The binder covers an exposed β-strand and its flanking loops on a galactinol–sucrose galactosyltransferase from flowering plants (Mesangiospermae). The target sequence may be a single domain of the enzyme. All structures and binding outcomes here are computed estimates, and none has been measured.

Target: MNKHTGVLGVYNCQGAAWNAVEKITMFHETKSEAVTGHIKGRDVHLISEAAADIGPEWNGDCAVYSQARGGLVVLADNETLPVSLKVLEHEVFTVAPVKDLAPGVRFAPLGLIDMFNAGGAVEELKYGAEGGKGGVALGVKGCGRFGAYSSAQPRGCTVGGNVREFEYESGPGLVTLNLGGLPGEGEKVHHVVFEF

Starting design, a 77-residue minibinder: GLLPFDVEYTDDPFVTVDGDRAIVSLTDDDGQSVDMLFLVAPSMRFRMEVDPELGEVRIVLDYDGEDNVALRARRVN

Modelled complex:
Amino acid sequence: MNKHTGVLGVYNCQGAAWNAVEKITMFHETKSEAVTGHIKGRDVHLISEAAADIGPEWNGDCAVYSQARGGLVVLADNETLPVSLKVLEHEVFTVAPVKDLAPGVRFAPLGLIDMFNAGGAVEELKYGAEGGKGGVALGVKGCGRFGAYSSAQPRGCTVGGNVREFEYESGPGLVTLNLGGLPGEGEKVHHVVFEF
Amino acid sequence: GLLPFDVEYTDDPFVTVDGDRAIVSLTDDDGQSVDMLFLVAPSMRFRMEVDPELGEVRIVLDYDGEDNVALRARRVN
Repeated sequence: MNKHTGVLGVYNCQGAAWNAVEKITMFHETKSEAVTGHIKGRDVHLISEAAADIGPEWNGDCAVYSQARGGLVVLADNETLPVSLKVLEHEVFTVAPVKDLAPGVRFAPLGLIDMFNAGGAVEELKYGAEGGKGGVALGVKGCGRFGAYSSAQPRGCTVGGNVREFEYESGPGLVTLNLGGLPGEGEKVHHVVFEF
Repeated sequence: GLLPFDVEYTDDPFVTVDGDRAIVSLTDDDGQSVDMLFLVAPSMRFRMEVDPELGEVRIVLDYDGEDNVALRARRVN
């Protein structure tokens, strides 16, 4: 759990003891049988704390990003996402509360999406303070691909006050911003502003 | 990533059971809240074992009559 995002690890620990990799030959195929379950945003038990910057009007909507698959979906409160894992597999999700910025404009920061704890890089998230009334400002600690959910393509992005290019996938609503190649990257906090 | 078998914690872990899901929630040694969802097969039983002398919590999944230690969590505060 980070200040602005949650982390949900999903595990199939069936036969998880070191010698429990053995398959049950008398019941199923010799290949590993996948177990299918479901996740929801509130499976992160402190997810409402990550929604503090949204406030008490937060409707429970979460952006859910799969670290392993790179997939992004928005789940309404109580909406579930199916997850299928073979024996001893796991999948890590970033879970981020969604802010309604303006009519038709929704946003959730994910963080440095190539890291398991993507949202750990997100600092000082503020809505409506910079980038105009519907703008988003945040700090990103470190280098790599910064990701966010956005229902609409941002009109612009600045990093440290300088205009920066970003990618937008309109299907899932994935914004990607490359913060690579910067000296001292482990300790640097990039000031990122999106305008809508 | 996340360590499914050995975790250090600072706040007491707790378990939520919801149908075919079990969620273990704790605060790790970096002060991060961690939620670990274990997919539960129909024949699986779930329990938490506490060792107060070691400050250790074990999450045990009983699959087909065999106990599997899915998680060991050790207190560090």

At the start, the binder's fourth strand pairs with the target strand, with D35, L37 and L39 making backbone hydrogen bonds to target G9 and Y11. Binder R21 forms a salt bridge with target D43. Every edit is made to the binder, on the current lead.

## Design 1: P4A + N68I

Loop residue P4 rests on target Y11, while N68 in strand 7 touches target G15 and hydrogen-bonds to the A16 backbone. The thing to know about P4A + N68I is that it is predicted to leave the interaction about the same. A4 has no stable contact, and I68 trades the hydrogen bond for packing against target A16. The binder shifts and its L2 reaches target A17 and W18, perhaps offsetting the losses. The starting design remains the lead.

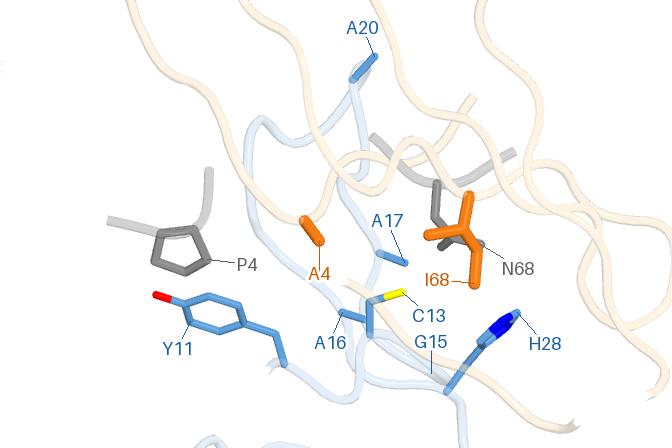
N68I and P4A near target Y11, G15 and A16, with old side chains gray, new ones orange and target residues blue. Each close-up shows one of several predicted models, with close polar atoms joined by dashes; only those that persist from model to model count as bonds in the text.

## Design 2: L37I + A70V

In the pairing strand, L37 leans on target V10, and in strand 7, A70 touches target C13. Under L37I + A70V, predicted affinity moves upward, and both edits are kept. In a shifted pose, I37 retains its contacts and adds target L8 and D43, while V70 stays on C13. Both β-branched residues suit strands and may fit more snugly, though their contributions cannot be separated.

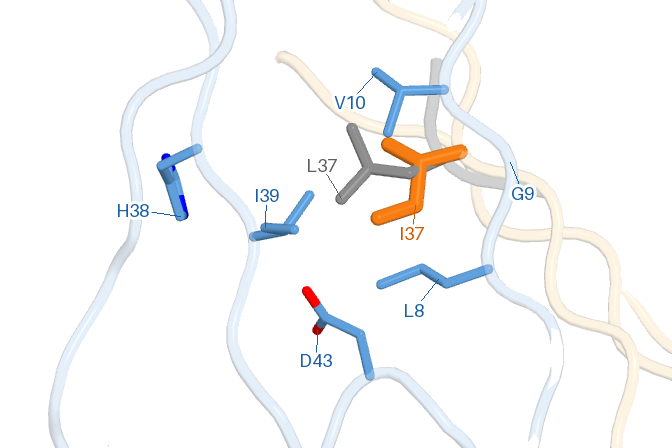
L37I beside target L8, V10, I39 and D43.

## Design 3: F5Y + L61Y

F5 in strand 1 contacts target F116, and L61 in strand 6 contacts target C13. F5Y + L61Y improves modelled binding and becomes the current lead. The binder resettles with Y5 against target W18 and Y61 hydrogen-bonded to the backbone of target C13 and G15. The Y61 hydroxyl plausibly anchors this loop as leucine cannot, but either edit may contribute.

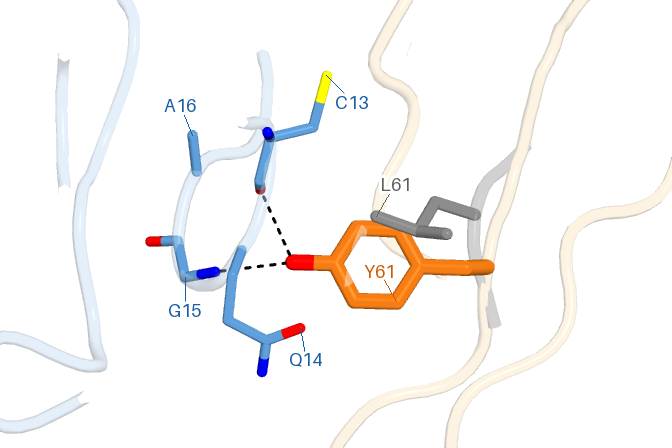
L61Y beside target C13 to A16, with the old binder laid onto the new pose.

## Design 4: M36I + V69L

M36 in the pairing strand lies against target Y11, and V69 in strand 7 grazes target W18. Carrying M36I + V69L, the binder is predicted to be much weaker than the current lead, so both edits are dropped. L69 makes a backbone hydrogen bond with target W18, but I36 only brushes target G9, and binder P4 also leaves target Y11. Uncovering that ring may be the main cost.

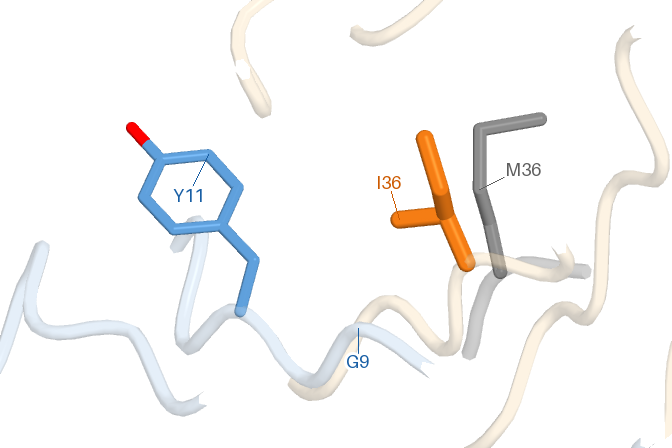
M36I near target G9 and Y11.

## Design 5: D35M

D35 pairs with target G9, touches target V44 and hydrogen-bonds to the H45 backbone. With D35M, the binder is expected to bind far less tightly, and the lead stands. The complex cannot be modelled reliably, so the contacts of M35 are unknown. A long, nonpolar side chain probably suits this site poorly because it cannot replace the hydrogen bond to target H45.

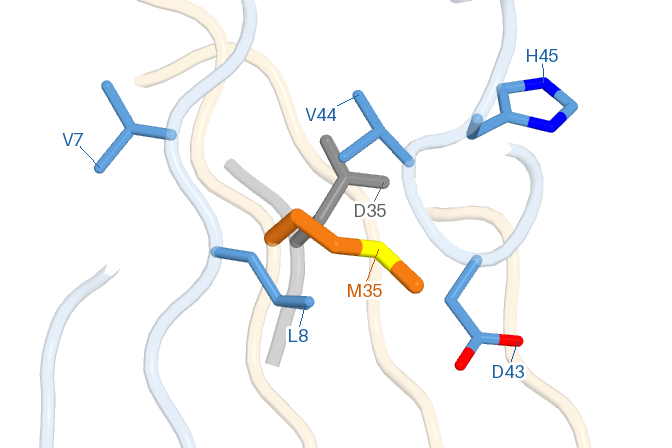
D35M with target V7, L8, V44 and H45.

## Design 6: D20N

D20 sits in a binder loop with no lasting target contact. Relative to the current lead, D20N seems to favor complex formation in the prediction, and it is carried forward. N20 has no stable partner either, so the contacts do not explain the gain. Removing a negative charge from an acidic binder could help at longer range.

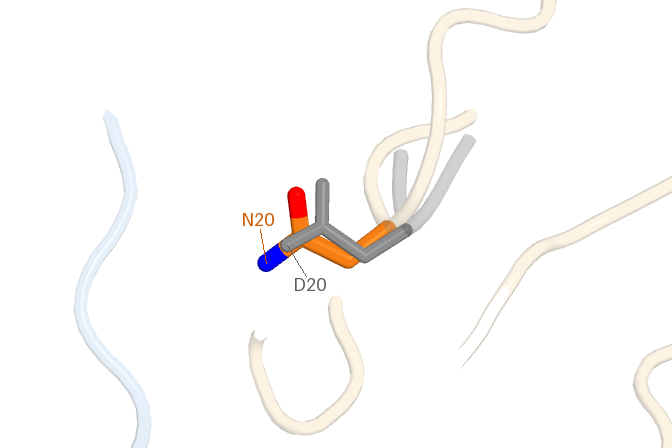
D20N, with no target residue close enough to be drawn.

## Design 7: V40F + Y61N

Loop residue V40 touches target C13, and Y61 hydrogen-bonds to the backbone of target C13, G15 and A16. The thing to know about V40F + Y61N is that it greatly weakens the computed interaction. F40 only skims target C13 and V35, and N61 hardly reaches C13. Asparagine is polar but probably too short to stand in for tyrosine, and the bulk of F40 may also hurt. Neither edit is kept.

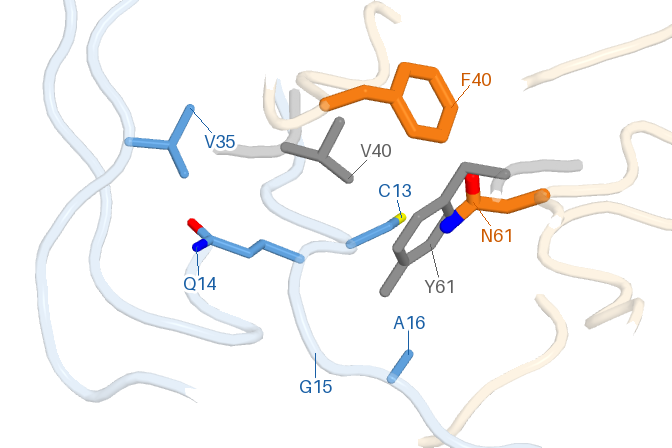
Y61N and V40F near target C13 to A16 and V35.

## Design 8: V69W

In the current lead, V69 makes a backbone hydrogen bond with target W18. Under V69W, predicted affinity falls sharply, and the edit is set aside. W69 lies against target W18 without that bond, while binder Y5 loses W18 and binder L3 loses target Y11. The large indole appears to displace more useful contacts than it supplies.

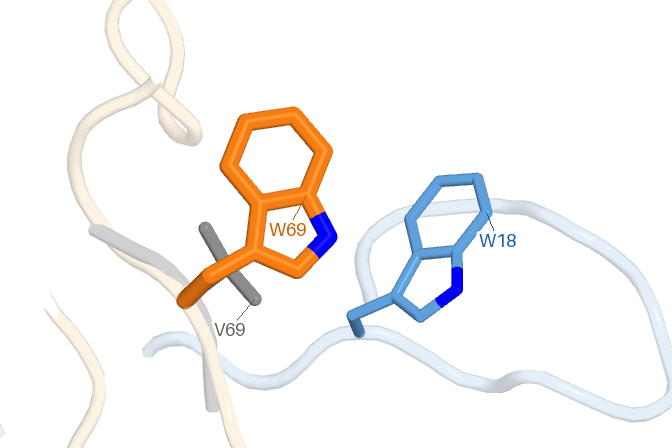
V69W beside target W18.

## Design 9: Y5F + D35N + F38I + N68E

Y5 touches target W18, D35 holds target G9, V44 and H45, and F38 in the pairing strand covers target Y11 and C13. N68 contacts target A16, A17 and H28. Y5F + D35N + F38I + N68E improves predicted binding, and all four edits enter the lead.

F5 now covers target Y11 and C13, with the smaller I38 on C13 alone. N35 adds target L8 and a hydrogen bond to the V7 backbone, plausibly because an amide can donate as well as accept. E68 touches target A17 and bonds to the W18 backbone. Binder L2 and P4 also settle onto target T25, with P4 reaching F27. No single edit can be credited.

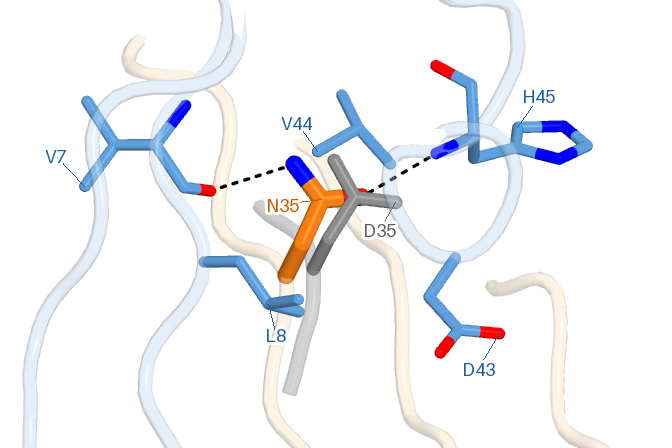
D35N among target V7, L8, V44 and H45.

## Design 10: L2A + A41T

L2 rests on target W18 and bonds through its backbone to target T25. A41, in another loop, touches and hydrogen-bonds to target Q14. Carrying L2A + A41T, the binder is expected to be far weaker than the current lead, which stays. A2 loses its hold, T41 moves to target V35, and the shifted binder's P4 leaves target T25 and F27. Each edit may remove an anchor.

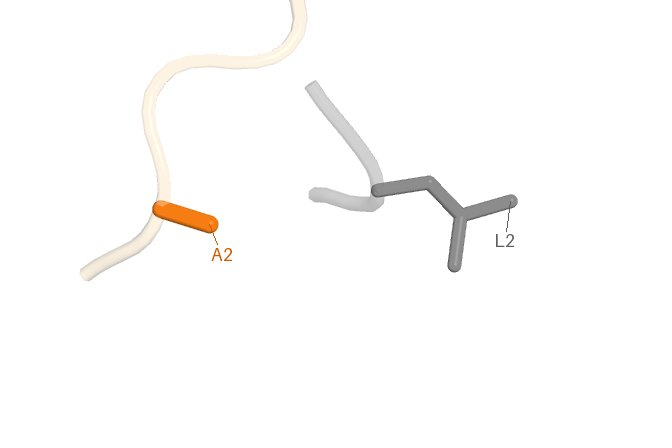
L2A, with the old binder laid onto the new pose and no target residue near enough to draw.

## Design 11: F5I + P42L

F5 lies over target Y11 and C13, and loop residue P42 grazes target V35. With F5I + P42L, the binder is expected to bind much less tightly, so neither edit is kept. Both new side chains lack stable contacts, and the binder's N-terminus loses target F27 and its hydrogen bond to T25. Isoleucine may lack the reach of an aromatic ring, although losing proline could also loosen the binder's loop.

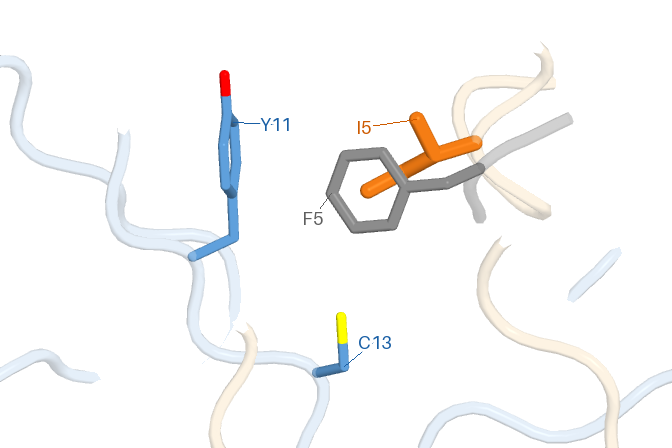
F5I near target Y11 and C13.

## Design 12: L3K + F5Y + N35D + V40R

L3 brushes target T25, F5 covers target Y11 and C13, N35 bridges the backbones of target V7 and H45, and V40 touches target Q14. Relative to the current lead, these edits seem to strongly disfavor the modelled complex, and all are dropped. The binder shifts, leaving K3 and Y5 with only glancing contacts and R40 with no stable one. D35 stays well connected but lies against target D43. Charge repulsion there and the loss of target T25 and F27 are both possible causes.

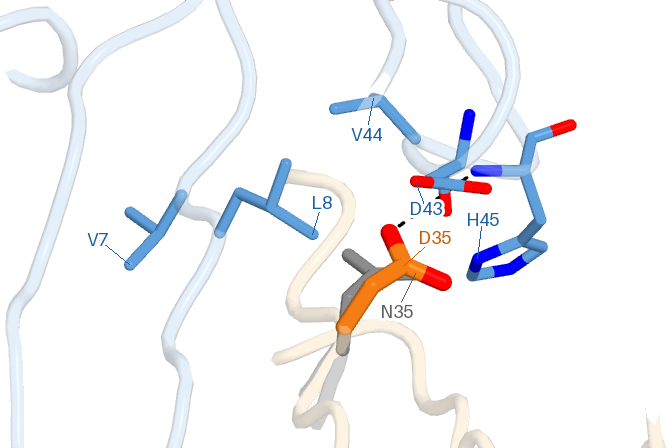
N35D beside target V7, D43, V44 and H45.

## Design 13: I38F + Y61F

I38 touches target C13, and Y61 hydrogen-bonds to the backbone of target G15 and A16. I38F + Y61F greatly weakens predicted binding, so the lead is unchanged. In the altered pose, F61 has no stable contact, F38 covers target Y11 and C13, and binder F5 loses C13. The missing hydroxyl is a likely cause, and the rings of F38 and F5 may also compete for one patch.

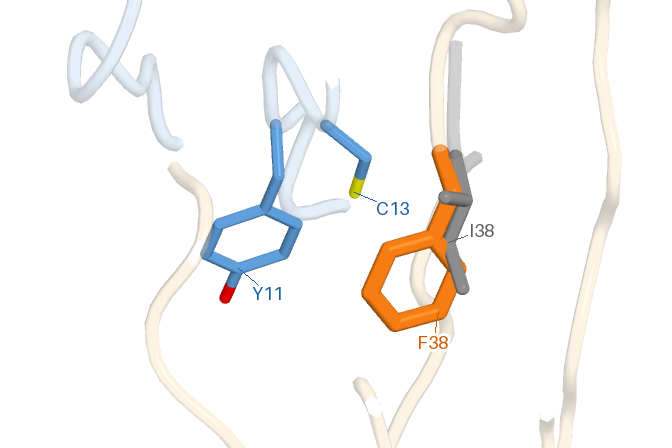
I38F beside target Y11 and C13.

## Design 14: Y61L

Y61, bonded to the backbone of target G15 and A16, returns to the starting leucine. Carrying Y61L, the binder is predicted to be much weaker than the current lead, and tyrosine stays. L61 finds no lasting partner, and the binder's N-terminus lets go of target T25 and F27. This lone edit isolates the value of Y61, which probably comes from a hydroxyl held far enough out to reach the target loop.

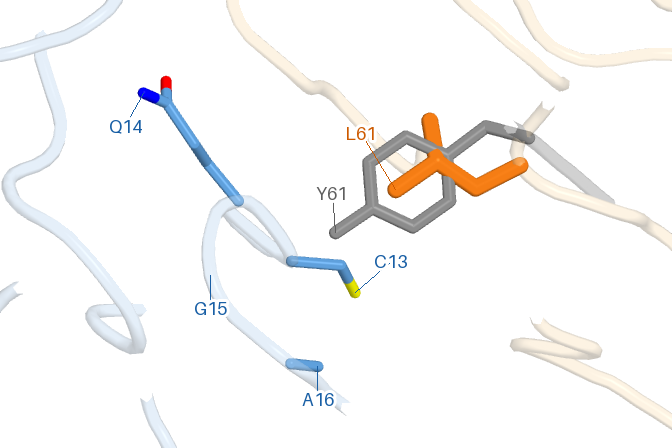
Y61L near target C13, Q14, G15 and A16.

## Design 15: F14R + N35D

F14 in strand 2 rests on target H45, and N35 hydrogen-bonds to the backbone of target V7 and H45. Under F14R + N35D, computed affinity drops steeply, and neither edit is kept. R14 only grazes target H45, D35 again meets target D43, and the shifted binder loses target T25 and F27. Lost aromatic packing and neighboring negative charges could each contribute.

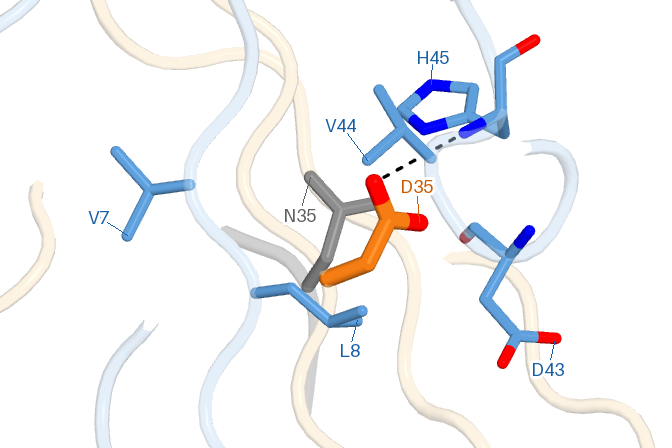
N35D with target V7, L8, D43, V44 and H45.

## The best design

Design 9 is the best overall, with a confidently modelled interface and far better predicted binding than the start. It carries D20N + D35N + L37I + F38I + L61Y + N68E + A70V, and position 5 is back to phenylalanine.

Final sequence: GLLPFDVEYTDDPFVTVDGNRAIVSLTDDDGQSVNMIILVAPSMRFRMEVDPELGEVRIVYDYDGEDEVVLRARRVN

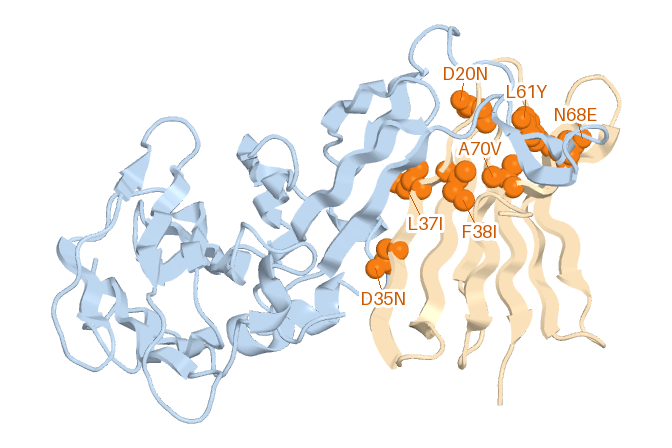
The whole final complex, with the target pale blue, the binder pale orange and side chains that differ from the start as orange spheres.

## What this target wants

The predictions favor a binder strand, positions 35 to 39, paired with the backbone of target G9, Y11 and C13. Position 35 suits a short polar side chain, with asparagine apparently preferable to aspartate beside target D43, although that exchange is never tested alone. Hydrophobic M36, I37, I38 and L39 complete the strand. The clearest side-chain preference is tyrosine at 61, which reaches the backbone of target G15 and A16.

Around this core, the favored binder places aromatic F5 on target Y11 and C13, F14 on target H45, and aliphatic L2 on target W18. It keeps compact residues at 40 and 41 beside target Q14, and neutral asparagine at 20. The predictions argue against methionine at 35, tryptophan at 69 and leucine at 61. Less directly, through combined edits, they also disfavor other replacements of Y61, shortening L2, removing the rings at 5 or 14, and enlarging 40 or 41.